Client: Let's begin with the surface the binder covers. What does it look like on the target, the microsporidian Pre-mRNA-splicing factor 38, which belongs to a family of proteins that work in the spliceosome?

Consultant: It is a mixed patch: two strands and the loop before one of them, edges of a few helices, and a proline-bearing loop to one side. It offers aromatic rings, a lysine and exposed backbone. The poses and the rankings here all come from a structure prediction model; no assay has measured any binding.

Client: Here are the two chains.
Target sequence: MQYKRIGKIAREKIIESQEFRAMRSLTYSDLVNEICKLNSIGGMIRNTPHRFICLVHKLDSISLIDDVVAEALEDMKPRHIGPSLTANDFKGNVYLLTAFLLYLRLSVNFHQYRDLIKCFEADFRKITVVNEQNTRFSMYIDVFVDDLLNKPRVLGICLNI
Starting binder sequence: MIRSADFSPEEREFMLKVDDAADLVLEGLSVEEAVAIVDPSLAELKEKYVKILVELHNKHKSGELSNDEFYELYKKKMQDLIAELRARQ

Co-folded model of the target and the binder:
């Protein structure tokens, strides 16, 4: 049986980090709230994990929530999102969207959710990304989705296992 | 269906710069200040489309445009921007 998860080297650095250890007591609802407070996404920044990847990894540790996450993503499709989300609130909610997309990409059930993830392949909502060199830049959601579906490495992190 | 992946990396960067500048105007900066902060190259073209995007956002916020109308117009204006950029090359 083969898991699709964060590569071992990155996973070990996340687990050892002060950022992740502070998440010990967070529930699903707590994690959603913390993700919604983000203003950027990232993976490993010079061997230090970004808060985003720590939150996603903590979310991945919760049993039996794939269906909850998938149902939330159904409600986040562009045509279901209200005017405020397209305008100013898009930026406030897009980090929850990216976290849930990455969560399903890391799931053992990823193949069941490929079509759901593809629903976002033409999504022009903008996110801020921090790269491995700690440089911030903007990206459209559909580029992130394309990376998740077609690349073995996203946010500087190997996604093969 | 139009995707941002259908544009070159350089074209996407130009689109993102216009989008970033529009966000700054919505936060209170002038169009000229916003473009200068983001990237003053081809400022006249960027300023034109920043004004267009800000107007779309205002119509959307007021309820004049639905979600679908805003999203389709936004994509159309980005296509128009890139068509003008290409015509200058």
């Amino acid at each position: 049986m083969q898991y699709k998860r964060i590569g071992k080297i990155a996973r070990e650095k996340i687990i050892e980090s002060q950022e992740f250890r502070a998440m010990r007591s967070l529930t699903y609802s707590d994690l959603v709230n913390e993700i919604c407070k983000l203003n950027s996404i990232g993976g490993m920044i010079r061997n230090t994990p970004h808060r985003f990847i720590c939150l996603v990894h903590k979310l991945d540790s919760i049993s039996l929530i794939d269906d909850v996450v998938a149902e939330a993503l159904e409600d986040m499709k562009p045509r279901h999102i209200g005017p405020s989300l397209t305008a100013n609130d898009f930026k406030g909610n897009v980090y929850l969207l990216t976290a849930f997309l990455l969560y399903l990409r890391l799931s053992v059930n990823f193949h069941q959710y490929r079509d759901l993830i593809k629903c976002f392949e033409a999504d022009f909502r903008k996110i801020t990304v921090v790269n491995e060199q700690n440089t911030r830049f903007s990206m459209y959601i559909d580029v992130f989705v394309d990376d998740l579906l077609n690349k073995p490495r996203v946010l500087g992190i190997c996604l093969n296992i | 269906m139009i995707r941002s992946a259908d544009f070159s990396p350089e074209e996407r960067e130009f689109m993102l710069k216009v989008d970033d500048a529009a966000d700054l105007v919505l936060e209170g900066l002038s169009v000229e200040e916003a473009v200068a902060i983001v990237d003053p190259s081809l400022a006249e073209l960027k300023e034109k489309y920043v004004k267009i995007l800000v107007e779309l956002h205002n119509k959307h916020k007021s309820g004049e445009l639905s979600n679908d109308e805003f999203y389709e117009l936004y994509k159309k204006k980005m296509q128009d921007l890139i068509a003008e950029l290409r015509a200058r090359q």

Consultant: In the starting pose, binder helix 1 lies along target Lys126, Ser138, Met139 and Tyr140. Helix 4 reaches Phe124 and the backbone of Ala122, while the N-terminal loop meets Glu121, Ala122 and Asp142.

Client: Take Asp19Glu first. Asp19, on helix 1, rests against target Lys126 and forms a salt bridge with it. Would this mutation make the binder better?

Consultant: Probably not; the design is predicted to be worse, so the start remains the current lead. Glu19 leaves Lys126 and turns to Tyr140, with a hydrogen bond and some packing. The charge is the same, so the extra length is the likely reason the salt bridge is lost.

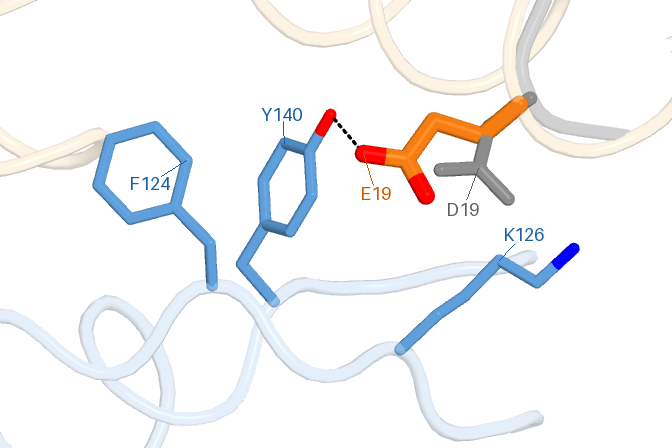
Asp19Glu, with the old side chain in gray, the new one in orange and target residues Phe124, Lys126 and Tyr140 in blue. These views use one predicted model apiece and draw its polar contacts as dashes; only those that persist from model to model count as bonds in the text.

Client: Next, Asp23Asn/Phe70Leu. Asp23, on helix 1, has a salt bridge with Lys126; Phe70, on helix 4, has no lasting contact with the target. Does the pair render the binder less effective at binding?

Consultant: No; it is predicted to be equally effective, and the lead stays as it was. Asn23 only grazes Leu85 and Lys126, while Leu70 settles against Pro83 and the binder's Tyr74 gains Tyr140. Perhaps the new packing offsets the lost charge pairing, but the two mutations can't be separated.

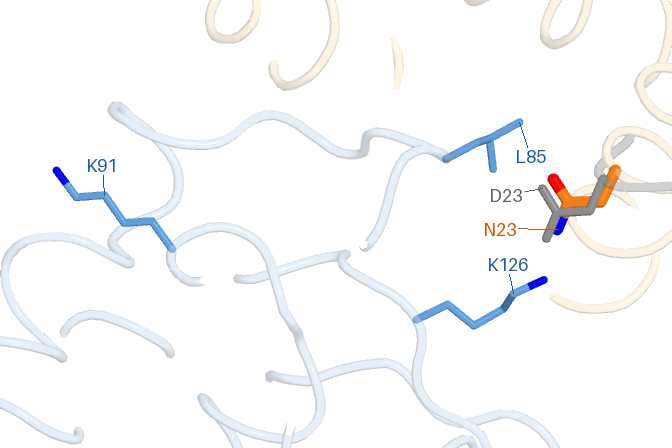
Asp23Asn, shown with target residues Leu85, Lys91 and Lys126.

Client: Now Phe70Tyr/Lys76Gln, both on helix 4. Neither original residue holds any steady contact with the target. Does this help or hurt?

Consultant: It helps, according to the prediction, and both mutations go into the current lead. Yet neither Tyr70 nor Gln76 gains a steady target contact, so the interface doesn't explain the improvement, nor does it say which of the two matters.

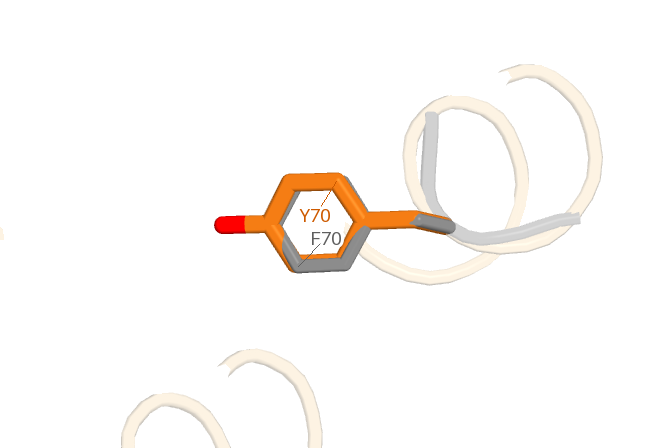
Phe70Tyr, with the old binder laid onto the new pose; no target residue is close enough to be drawn.

Client: Met15Gln, then. Met15, on helix 1, sits against the rings of Phe124 and Tyr140. Where does this variant stand relative to the current lead?

Consultant: Far behind it in predicted binding, so Met15 stays. Gln15 keeps Tyr140 but loses Phe124. Met78 picks up Phe124, while Ser4 loses Tyr140 and Lys75 loses Phe124. A polar amide is probably a poorer partner for these rings than a greasy methionine.

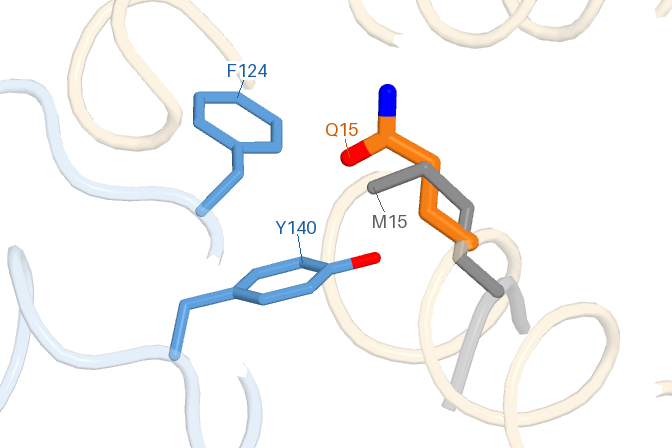
Met15Gln, shown with target residues Phe124 and Tyr140.

Client: What about Met1Leu? In the current lead, Met1, at the start of the N-terminal loop, has no steady target contact. Does the mutation reduce affinity for the target?

Consultant: Yes, predicted affinity seems to decrease, and the lead keeps Met1. Leu1 makes no steady contact either, though the whole pose shifts. The contacts don't show why.

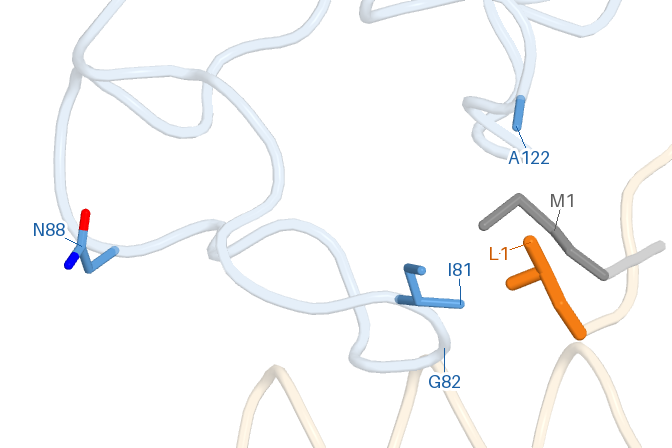
Met1Leu, shown with target residues Ile81, Gly82, Asn88 and Ala122.

Client: Consider Lys75Gln. Lys75, on helix 4, lies against Phe124. Would Gln make the binder better?

Consultant: Probably not; it is predicted to be worse, and Lys75 is retained. Gln75's side chain hydrogen-bonds to the backbone of Ala122 but no longer covers Phe124. Elsewhere, Asp19 trades its Lys126 salt bridge for a hydrogen bond to Tyr140, and Tyr74 loses its own bond to Tyr140. Ala5 now meets Asp146, and Met15's backbone bonds to Tyr140. Glutamine's shorter side chain may be why Phe124 is left less covered.

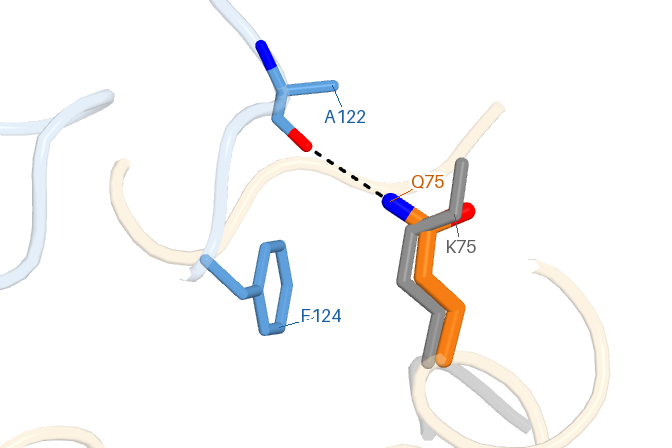
Lys75Gln, with the old binder laid onto the new pose and target residues Ala122 and Phe124 shown.

Client: Phe7Met is in the N-terminal loop, where Phe7 makes only slight contact with Phe124. Does this render the binder less effective?

Consultant: Yes, much less effective by prediction, so Phe7 stays in the lead. Met7 has no steady target contact and the pose shifts. Arg3 gains a salt bridge with Asp146, and Ala5 reaches Val143 and Asp146. Against that, Asp19 loses its salt bridge with Lys126, Asp20 its hydrogen bond to Ser138, and Tyr74 its bond to Tyr140. Those polar losses may outweigh the gains.

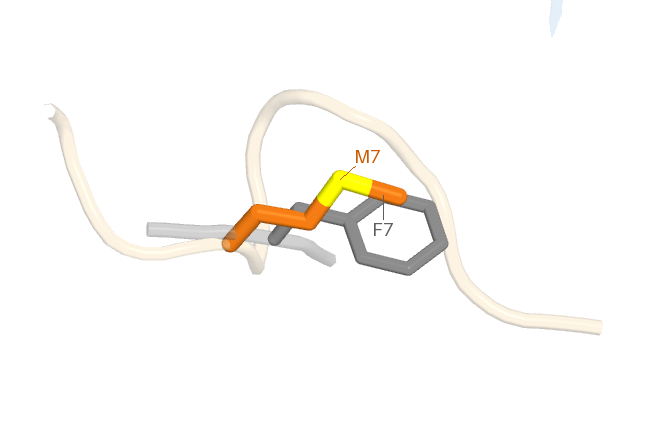
Phe7Met, with the old binder laid onto the new pose; no target residue is close enough to be drawn.

Client: Leu16Phe is back on helix 1. Leu16 nestles among Lys126, Ser138, Met139 and Tyr140. Does the larger side chain help or hurt?

Consultant: It hurts, with a large predicted drop, and Leu16 remains. Phe16 touches the same four residues, but around it Asp19 no longer lies against Lys126, Asp20 loses Ser138 and Asp23 loses its salt bridge with Lys126. Met1 gains Glu121 and His60 gains Pro83. The bulkier ring probably crowds its acidic neighbors out of place.

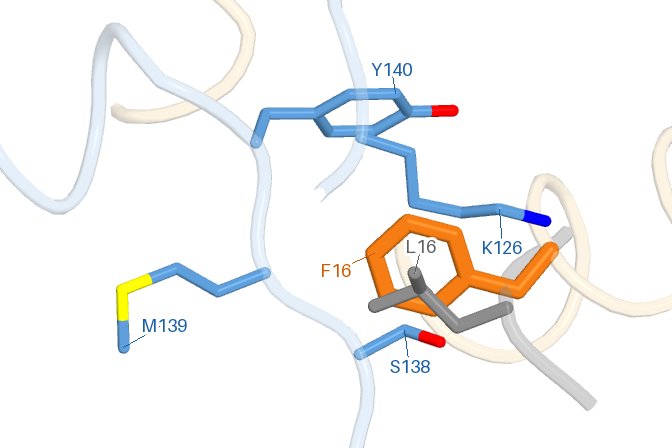
Leu16Phe, shown with target residues Lys126, Ser138, Met139 and Tyr140.

Client: Arg12Tyr, also on helix 1: Arg12 lies against Val143. Where does this variant stand relative to the current lead?

Consultant: Level with it, as predicted, so Arg12 is kept. Tyr12 still covers Val143, adds Tyr140 and hydrogen-bonds to that residue's backbone, while Met78 gains Phe124. But Ser4 loses its packing against both Phe124 and Tyr140, which may cancel the benefit.

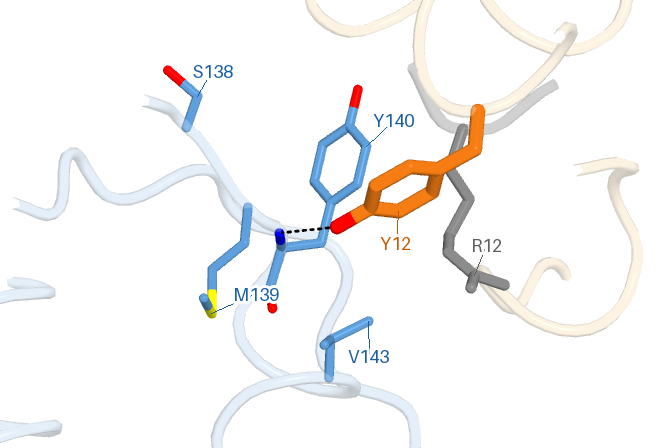
Arg12Tyr, shown with target residues Ser138, Met139, Tyr140 and Val143.

Client: Return to position 19 with Asp19Tyr. Asp19 still pairs with Lys126 in the current lead. Does the mutation reduce affinity?

Consultant: Yes, predicted affinity seems to fall sharply, and Asp19 stays. The model can't place this variant with confidence, so there are no new contacts to interpret. Tyrosine carries no negative charge to offer Lys126, a plausible cause.

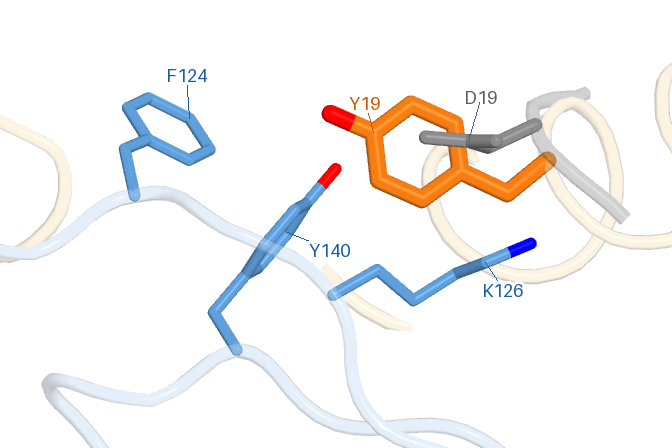
Asp19Tyr, laid onto the earlier design's pose, with target residues Phe124, Lys126 and Tyr140.

Client: And Asp19Pro, at the same spot, replacing the same salt bridge? Would it make the binder better?

Consultant: Probably not; it looks far worse in the prediction, and the lead is unchanged. Again the placement is too uncertain to read contacts from. Proline lacks the charge and also fits poorly inside a helix, so either could be responsible.

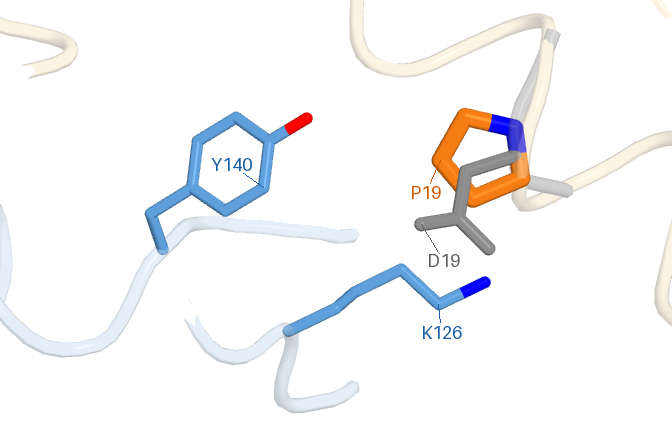
Asp19Pro, laid onto the earlier design's pose, with target residues Lys126 and Tyr140.

Client: Ile2Tyr moves to the N-terminal loop. Ile2 only brushes Ala122 and Phe124. Does Tyr there render the binder less effective?

Consultant: Yes, less effective by prediction, so Ile2 stays. Tyr2 brushes the same two residues just as lightly, and the listed contacts offer no explanation for the decline.

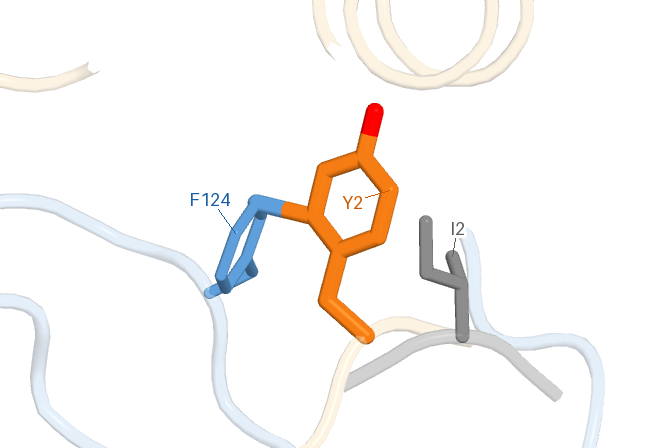
Ile2Tyr, shown with target residue Phe124.

Client: Now Asp20Asn. Asp20, on helix 1, has a salt bridge with Lys126 and a hydrogen bond to Ser138. Does losing the charge help or hurt?

Consultant: It helps, the model predicts, and Asn20 joins the current lead. Asn20 hydrogen-bonds to both Lys126 and Ser138. With Asp19 and Asp23 still supplying negative charge near Lys126, a neutral polar group may be enough here.

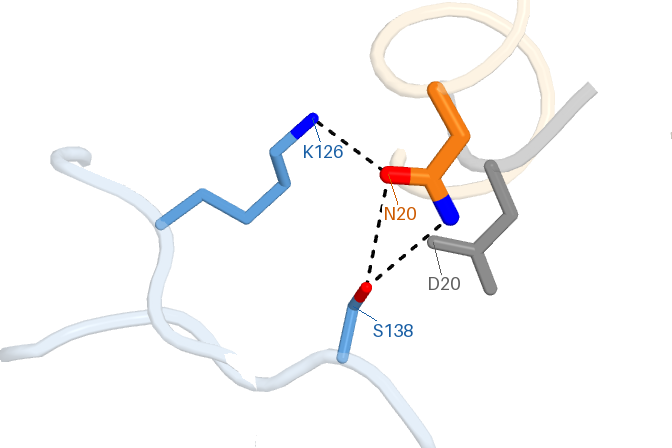
Asp20Asn, shown with target residues Lys126 and Ser138.

Client: Met1Phe, then. In this lead Met1 does have contacts, resting against Glu121 and Ala122. Where does the variant stand?

Consultant: Far behind the current lead in predicted binding; Met1 is kept. The model finds no placement it trusts, so the contacts can't say why. The bulk of the aromatic ring is one possible cause.

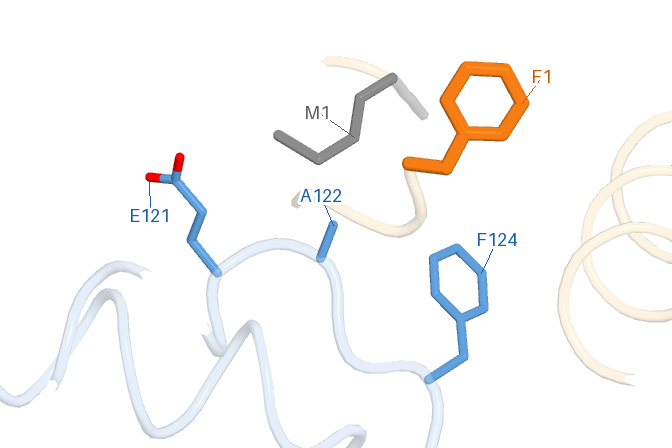
Met1Phe, laid onto the earlier design's pose, with target residues Glu121, Ala122 and Phe124.

Client: Ser8Pro is in the loop leading to helix 1, and Ser8 has no steady target contact. Does the mutation reduce affinity?

Consultant: No, predicted affinity seems to increase, and Pro8 enters the current lead. Pro8 doesn't touch the target steadily either. Nearby, though, Ala5 gains a backbone hydrogen bond to Asp142 and packing against Val143, and Arg12 gains Tyr140. Proline restricts backbone motion, which may help hold the loop in place.

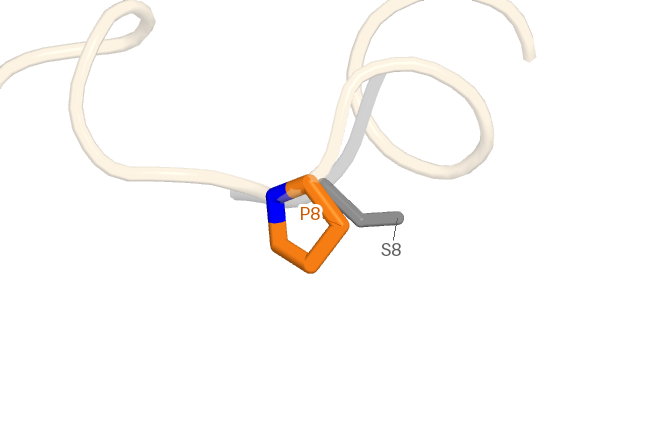
Ser8Pro; no target residue is close enough to be drawn.

Client: Asp19Ile puts a greasy side chain where Asp19 pairs with Lys126. Would that make the binder better?

Consultant: Probably not; it is predicted to be far worse, and Asp19 stays. Once more there is no reliable placement. Isoleucine can't replace the acid's charge beside Lys126, which is the likely problem.

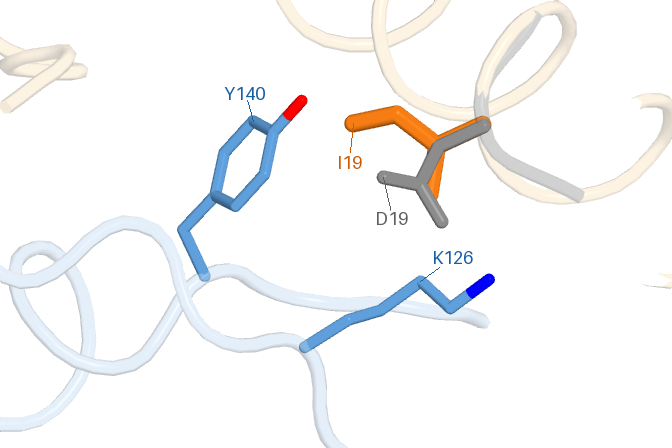
Asp19Ile, laid onto the earlier design's pose, with target residues Lys126 and Tyr140.

Client: Consider Asn20Leu/Asp23Gln. Asn20 hydrogen-bonds to Lys126 and Ser138, and Asp23 has a salt bridge with Lys126. Does the pair render the binder less effective?

Consultant: Yes, less effective by prediction, so neither mutation is adopted. Leu20 has no steady target contact and Gln23 only grazes Lys126. Ile2 also loses Phe124, Arg12 loses Tyr140 and Leu16 loses Met139. Lost polar and charged pairing is the likely cause, though the shares of the two mutations are unknown.

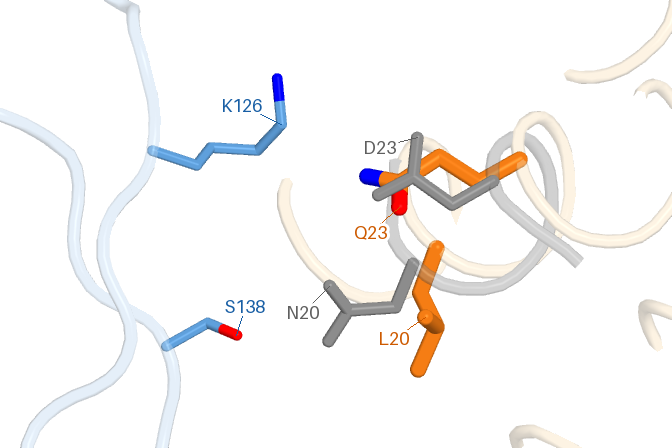
Asn20Leu/Asp23Gln, shown with target residues Lys126 and Ser138.

Client: Which design is the overall best, then?

Consultant: The lead carrying Ser8Pro, Asp20Asn, Phe70Tyr and Lys76Gln. It is predicted to be far better than the start, with a confidently modelled interface.
Final binder sequence: MIRSADFPPEEREFMLKVDNAADLVLEGLSVEEAVAIVDPSLAELKEKYVKILVELHNKHKSGELSNDEYYELYKQKMQDLIAELRARQ

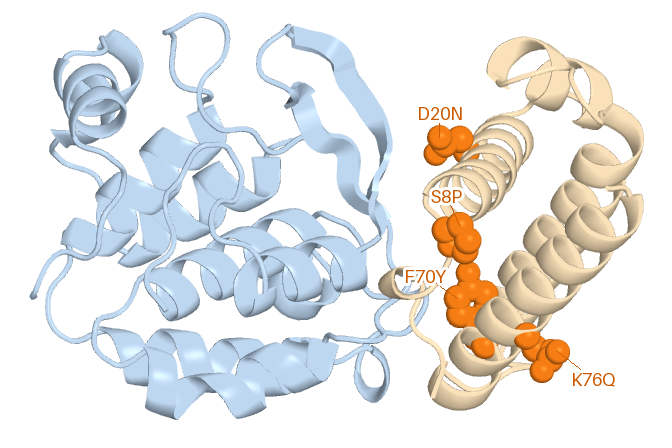
The whole final complex, with the target in pale blue, the binder in pale orange and the side chains that differ from the start as orange spheres.

Client: So what does this target want from a binder?

Consultant: Around Lys126, the predictions favor aspartate at position 19: longer Glu is worse, and uncharged Tyr, Pro and Ile are far worse. Position 20 favors Asn, a small polar residue that also reaches Ser138. Asp23 adds a salt bridge, but its replacements were tried only alongside other mutations, so its own weight is uncertain.

Client: And around the aromatic rings?

Consultant: Keep Met15 greasy against Tyr140, and keep Leu16, since a larger ring there seems to disturb its neighbors. Lys75 is favored over Gln beside Phe124. Position 12 accepts Arg or Tyr about equally. Tyr74 touches both Phe124 and Tyr140 in the final pose, though no replacement was tried.

Client: What about the N-terminal loop?

Consultant: The predictions favor Met1, Ile2 and Phe7 over every replacement tried, even where contacts are slight, and Pro8 over Ser. Tyr70 with Gln76 is favored as a pair, for reasons the contacts don't reveal. Above all, avoid removing the acid at 19, putting a polar amide at 15, or adding bulk at 16.